# Substitutions in a minibinder against ribosomal protein bS6

A leucine on a β-strand of the target, small ribosomal subunit protein bS6 from an Acidobacteriota bacterium, lay beneath the first helix of a 78-residue minibinder. Binding was never measured, and all structures and outcomes described here are computed predictions.

Target sequence: MRKYEVIFIVRPDTTEEDVGKLVAQMEGVVAGAGGKVEKVERMGRRRLAYRVARQREGFYVLFLIEGGGDTIKELERRLKVTDSVIKFLTVRIDEELERAAKHKERRAKQQAKKQRPKPAAPPPPSQPPAAVEASEPRP

Starting binder sequence: SEEEKREIYELGKRRLLYLIMLFIQVEDPADADRLADLIEEGERLMEEAREDPRAAEAAERLYRRIERELLEIIRRQQ

Backbone model:
């Protein structure tokens, strides 16, 4: 089974309610194409890292998907024709996720203990974040 | 080779997603605007890398700079 991360950006003039409806719609597209959305992160209104169509802000949504390439093709096809979606990016992560999972089981225990209000950086896909940890930065 | 170009492009996408995940943590609007410009430039270089591996090296150097700046900004926000 392959795993993917898909991030998509929704127009800033979309209400939070309509963003939620769009997210549910896209979850249904993945399910209908034989995949599974394992995690949804709605990151809220943020500045764009992409300059698209004169937009400076947008709503970022991240899906973690388990499925095949056809699942991803169908999701991408739907995103392309959805007017409120201004950009998306798909990354296949199953092999990197497997390597990281062995190390992440140790880190996931630590992250669960560190559920603090400040934002925790998401684990980098292939960078060695452990090197920073080895420098003993303690609050 | 085409396999190498494809692998370079896929790696570039993974790097870009990682940088975006850091970028959304930036709170200062001026920093965000400046970093968004750099990320957009990195995306352009990554697209050129489909045809020219030299652009892939330029993109990787720019991504390292962007990552360094993002981590520093996020550290200061704590």
């Amino acid at each position: 089974m392959r795993k993917y991360e898909v991030i998509f950006i929704v127009r800033p003039d979309t209400t939070e309610e309509d963003v939620g409806k769009l997210v549910a719609q896209m979850e249904g597209v993945v399910a209908g194409a034989g995949g599974k959305v394992e995690k949804v992160e709605r990151m809220g209104r943020r500045r764009l890292a992409y300059r698209v169509a004169r937009q400076r802000e947008g709503f970022y949504v991240l899906f973690l998907i388990e499925g095949g390439g056809d699942t991803i093709k169908e999701l991408e096809r739907r995103l392309k024709v959805t007017d409120s979606v201004i950009k998306f990016l798909t990354v296949r992560i199953d092999e990197e996720l497997e390597r990281a999972a062995k190390h992440k089981e140790r880190r996931a225990k630590q992250q669960a203990k560190k559920q603090r209000p400040k934002p925790a950086a998401p684990p980098p896909p292939s960078q060695p974040p452990a090197a920073v940890e080895a420098s003993e930065p303690r609050p | 080779s085409e396999e190498e170009k494809r692998e370079i492009y896929e790696l570039g996408k993974r790097r870009l997603l990682y940088l975006i995940m850091l970028f959304i943590q930036v709170e200062d609007p001026a920093d965000a605007d400046r970093l968004a410009d750099l990320i957009e430039e990195g995306e352009r270089l990554m697209e050129e890398a489909r045809e020219d591996p030299r652009a892939a090296e330029a993109a990787e150097r720019l991504y390292r700079r962007i990552e360094r700046e993002l981590l520093e900004i996020i550290r200061r926000q704590q």

Each trial made one substitution in the current lead, the best binder up to that point, and was compared with it.

## Trial 1: L to I at position 16

Binder L16, in helix 1, rested against that strand leucine, target L89. When the substitution was modeled, the complex was about as stable as before, and the starting design remained the current lead. I16 still met L89, although the binder moved and its R14 came near the like-charged target R99.

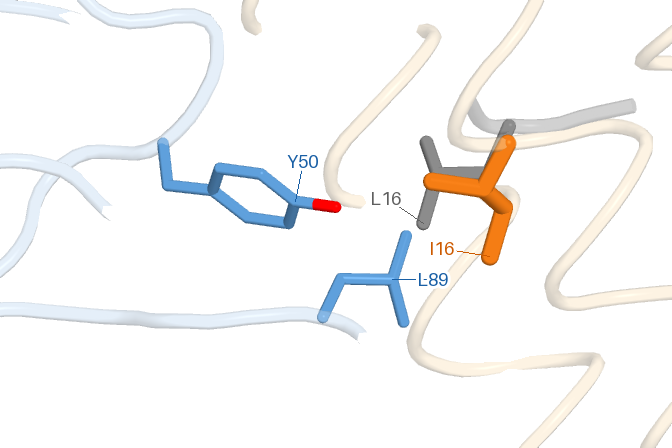
L to I at position 16 with target Y50 and L89, showing the old side chain in gray, the new one in orange and target residues in blue. These views use one predicted model apiece and draw its polar contacts as dashes; only those that persist from model to model count as bonds in the text.

## Trial 2: R to H at position 15

Binder R15, in helix 1, had no lasting contact with the target. The histidine variant was predicted to bind more tightly and became the current lead. H15 likewise had no regular partner, but the binder settled into a different position. No direct contact explained the gain.

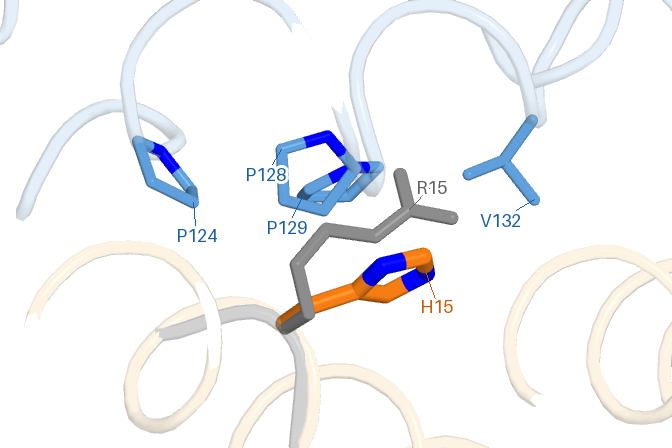
R to H at position 15, with the old binder overlaid on the new pose, beside target P124, P128, P129 and V132.

## Trial 3: E to G at position 43

Binder E43, in helix 2, formed a salt bridge with target K87. In the glycine variant, computed binding was weaker, so E43 was kept. G43 lost that contact, the binder moved, and the salt bridge from binder D33 to target R51 disappeared. The missing charge pairs probably mattered, and glycine may also have loosened the helix.

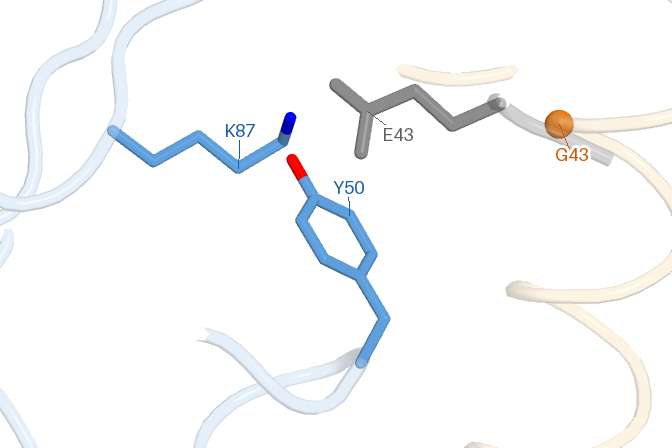
E to G at position 43, with target Y50 and K87.

## Trial 4: L to I at position 16, alongside H15

In the current lead, which now carried H15, binder L16 still lay against target L89. After the substitution, the binder showed a large loss in predicted affinity, and leucine was retained. I16 only grazed L89, and the repositioned binder lost the contacts of its D33 with target R51 and its I39 with target A49. Since the same substitution was neutral in trial 1, tolerance for a β-branched side chain here apparently depended on how the binder was seated.

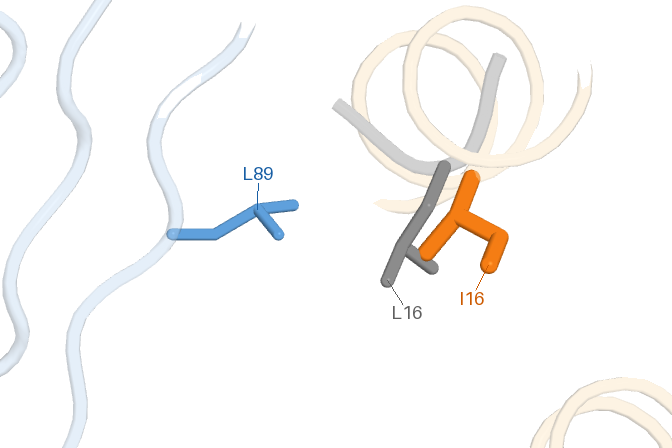
L to I at position 16, with target L89.

## Trial 5: I to L at position 20

Binder I20, in helix 1, sat against target Y60. Once leucine was introduced, the design became a weaker binder in the model and was set aside. L20 met target Y50 instead, and the binding geometry changed. The two side chains are equal in size, so shape probably determined the fit against Y60.

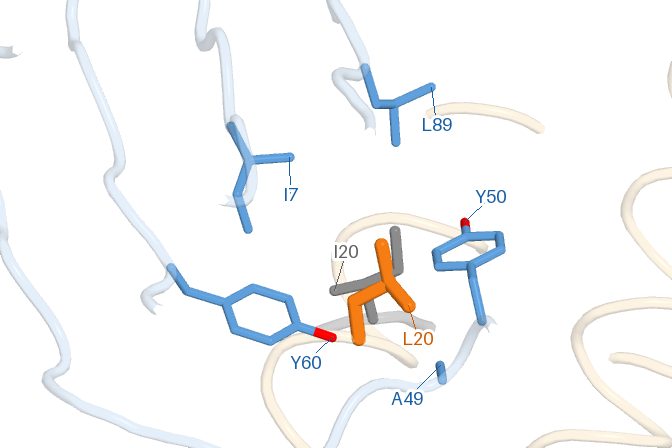
I to L at position 20, with target I7, A49, Y50, Y60 and L89.

## Trial 6: E to I at position 7

Binder E7, early in helix 1, had no consistent partner on the target. When isoleucine was modeled there, the complex was stabilized, and this variant became the current lead. The binder adjusted its position, and I7 touched A100 on a target helix. A nonpolar side chain probably suited this nonpolar patch better than a carboxylate did.

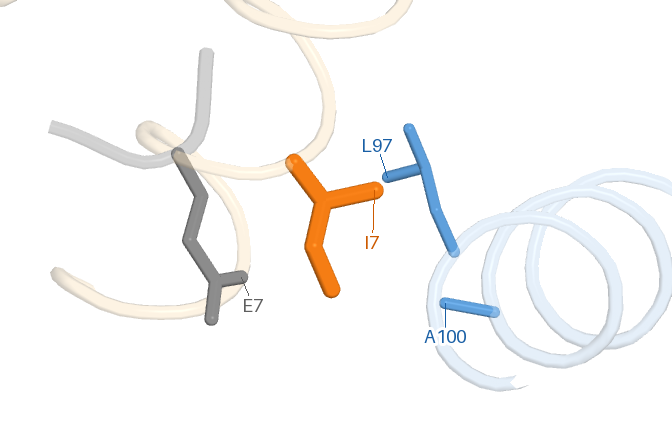
E to I at position 7, with target L97 and A100.

## Trial 7: Y to I at position 18

Binder Y18, in helix 1, made no persistent target contact in the current lead. The isoleucine variant was expected to bind less tightly and was not carried forward. I18 did not engage the target either, so the contacts left the loss unexplained.

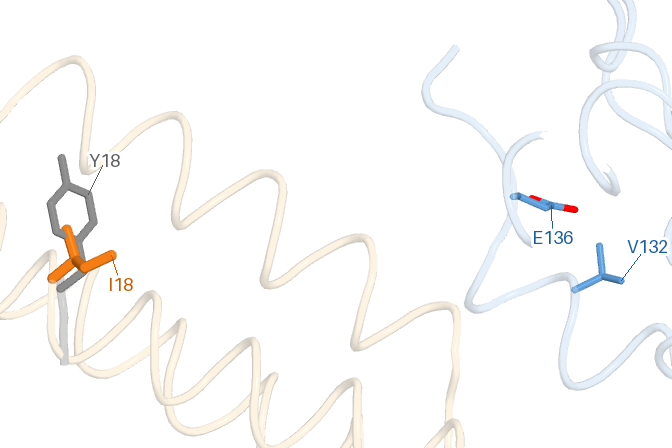
Y to I at position 18, with target V132 and E136.

## Trial 8: E to N at position 40

Binder E40, in helix 2, only brushed target R51. In the asparagine variant, predicted binding was about as strong as in the current lead, which was kept. With the binder slightly differently arranged at this site, N40 lay against target Y50 and hydrogen-bonded to the backbone of R51. These additions may have been offset by the removal of a negative charge near the arginine, or by an accompanying change in the binder's overall position.

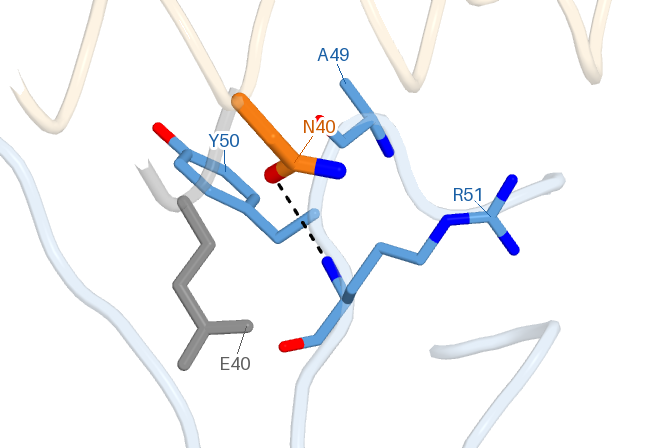
E to N at position 40, with target A49, Y50 and R51.

## Trial 9: K to H at position 13

Binder K13, in helix 1, lay along target L89 and hydrogen-bonded to the backbone of target T90. After the substitution, computed affinity fell sharply, so lysine stayed. H13 still touched L89 but lacked the hydrogen bond, and binder P29 parted from target R47. Histidine was probably too short and rigid to reach the backbone as lysine had.

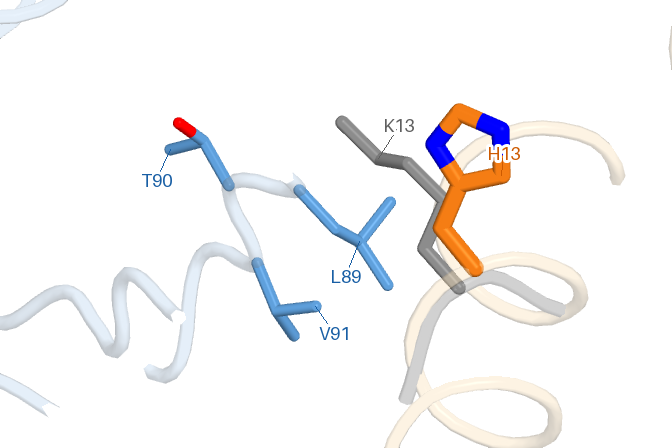
K to H at position 13, with target L89, T90 and V91.

## Trial 10: E to R at position 60

Binder E60, in helix 3, touched Q127 in the target's proline-rich tail. Once arginine was introduced, the design was predicted to be a weaker binder and was dropped. R60 did not keep that contact, and binder D33 lost its salt bridge with target R56. Reversing the charge may have been unfavorable against a target site rich in basic residues.

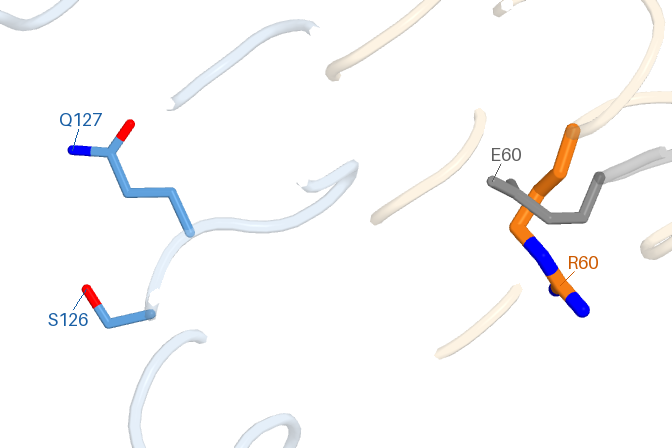
E to R at position 60, with target S126 and Q127.

## Trial 11: Y to V at position 18

Binder Y18 still had no regular partner on the target. When valine was modeled in its place, the complex was destabilized, and tyrosine was retained. V18 formed no lasting contact that could account for this. Both valine and isoleucine are β-branched and smaller than tyrosine, so they may have supported helix 1 less well.

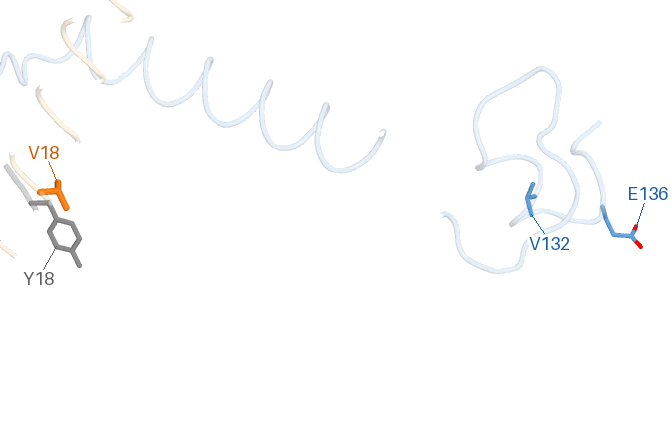
Y to V at position 18, with target V132 and E136.

## Trial 12: E to Q at position 4

Binder E4, near the start of helix 1, formed a salt bridge with target R107. The glutamine variant was expected to bind about as tightly as the current lead and did not replace it. Q4 lost the contact, and the binder moved. This charge pair, at the edge of the interface, probably contributed little.

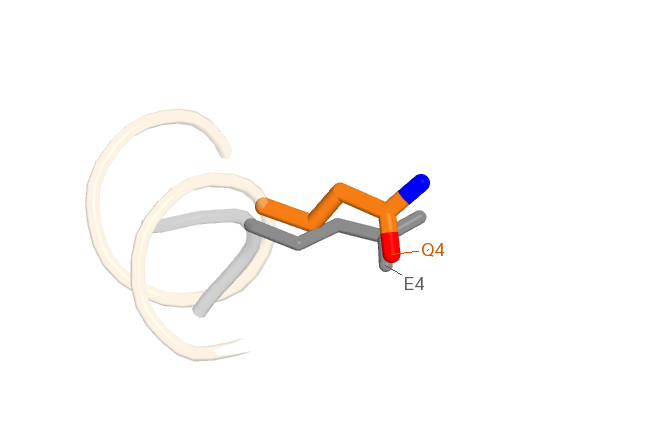
E to Q at position 4, with the old binder overlaid on the new pose and no target residue near enough to draw.

## Trial 13: E to V at position 67

Binder E67, in helix 3, had no sustained contact with the target. In the valine variant, modeled binding was far weaker, so glutamate was kept. V67 also lacked a partner, but elsewhere binder L11 separated from target L97, binder P29 from target R47, and binder D33 from target R56. These scattered losses suggested an indirect effect, perhaps through the binder's fold or net charge.

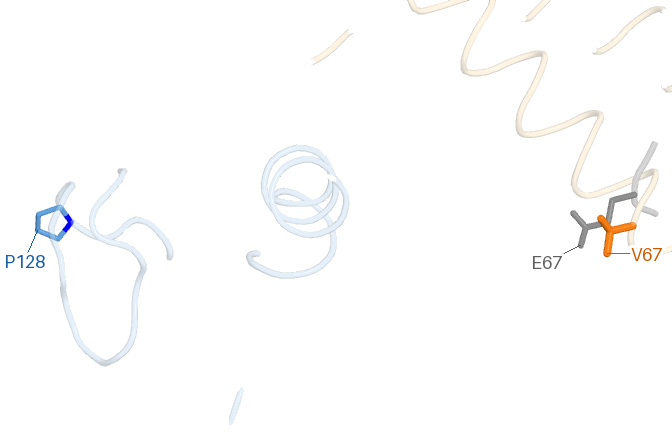
E to V at position 67, with target P128.

## Trial 14: F to L at position 23

Binder F23, in helix 1, covered target R47, L48 and A49. After the substitution, the binder showed a loss in predicted affinity, and phenylalanine stayed. L23 reached only A49. New contacts joined binder E10 to target R92 and binder D33 to target R56, and binder E43 hydrogen-bonded to target Y50. They apparently could not make up for the broad aromatic ring.

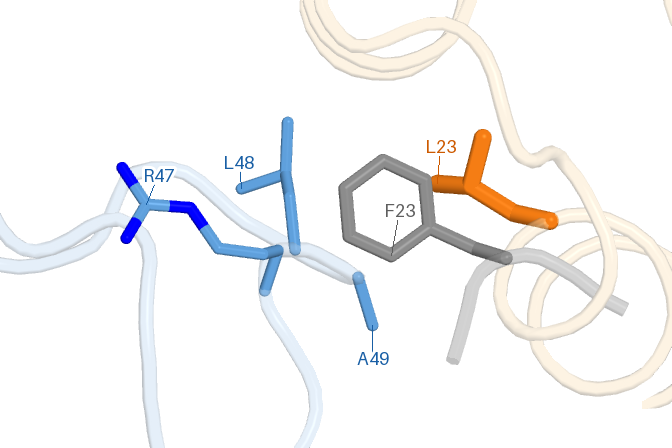
F to L at position 23, with target R47, L48 and A49.

## Trial 15: E to D at position 10

Binder E10, in helix 1, leaned on target L97. Once aspartate was introduced, the design was computed to be a weaker binder and was not kept. D10 still touched L97 and added a salt bridge with target R92, so the contacts did not explain the loss. The lower helix propensity of aspartate was one possible cause.

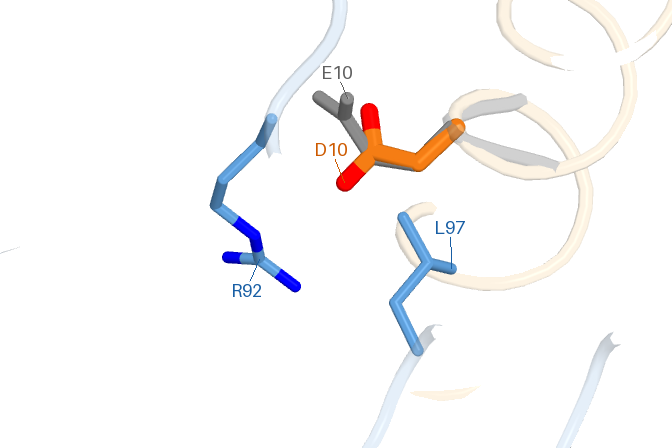
E to D at position 10, with the old binder overlaid on the new pose, beside target R92 and L97.

## Trial 16: A to G at position 49

The binder's own A49, in helix 2, had no stable contact with the target. When glycine was modeled there, the complex was stabilized, and the variant became the current lead. G49 did not engage the target either, and the contacts offered no reason for the gain.

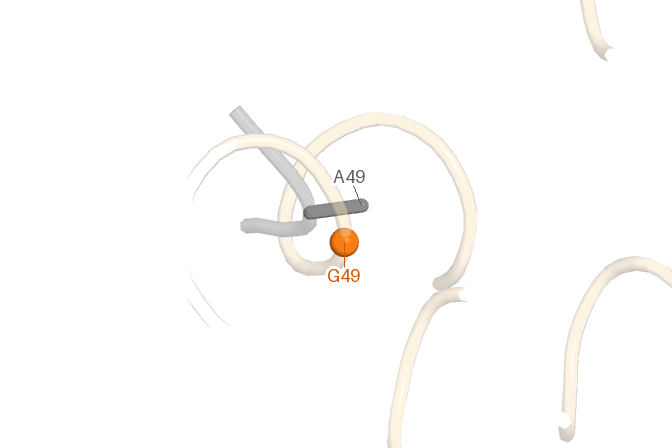
A to G at binder position 49, with no target residue near enough to draw.

## Trial 17: M to H at position 21

Binder M21, in helix 1, nestled against target M43. The histidine variant was predicted to bind less tightly, so methionine was retained. H21 still met M43, but binder I7 lost its contact with target L97. A polar, rigid ring probably fitted this nonpolar spot less well than a flexible methionine.

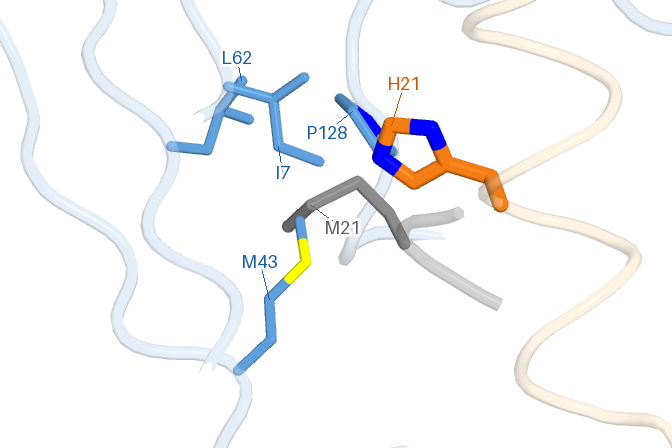
M to H at position 21, with target I7, M43, L62 and P128.

## The resulting design

The best design came from trial 16 and carried E to I at position 7, R to H at position 15 and A to G at position 49. It was predicted to bind far better than the starting design, and its interface was modeled with confidence.

Final binder sequence: SEEEKRIIYELGKRHLLYLIMLFIQVEDPADADRLADLIEEGERLMEEGREDPRAAEAAERLYRRIERELLEIIRRQQ

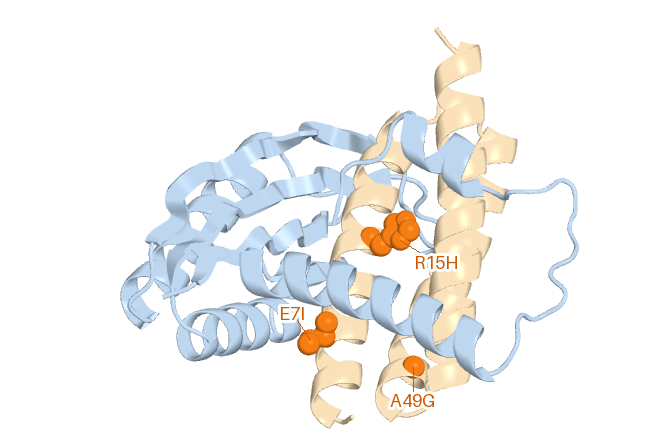
The final complex, with the target in pale blue, the binder in pale orange and side chains that differ from the start as orange spheres.

## What the predictions favored

Helix 1 carried most of the interface. Against the target's strands, the predictions favored a long hydrogen-bond donor, K13, at the backbone of target T90, and nonpolar side chains of particular shapes: L16 on target L89, I20 on target Y60 and M21 on target M43. Aromatic F23 was preferred across target R47 to A49, and nonpolar I7 against the target helix bearing L97 and A100. Binder L11, L17 and I24 extended this nonpolar face but were not varied.

Helix 2 offered acidic side chains to basic target residues, pairing E43 with K87, D33 with R56 and D37 with R51. Of these, only E43 was varied, and it was preferred to glycine. Away from direct contact, the predictions favored binder H15, Y18, G49 and E67, for uncertain reasons.

The predictions argued against histidine at binder positions 13 and 21, β-branched residues at 18 and, with H15 present, at 16, leucine at 20 and 23, aspartate at 10, and the tested replacements of E60 and E67 in helix 3. Added polar contacts, as with N40 and D10, were not enough to raise predicted affinity.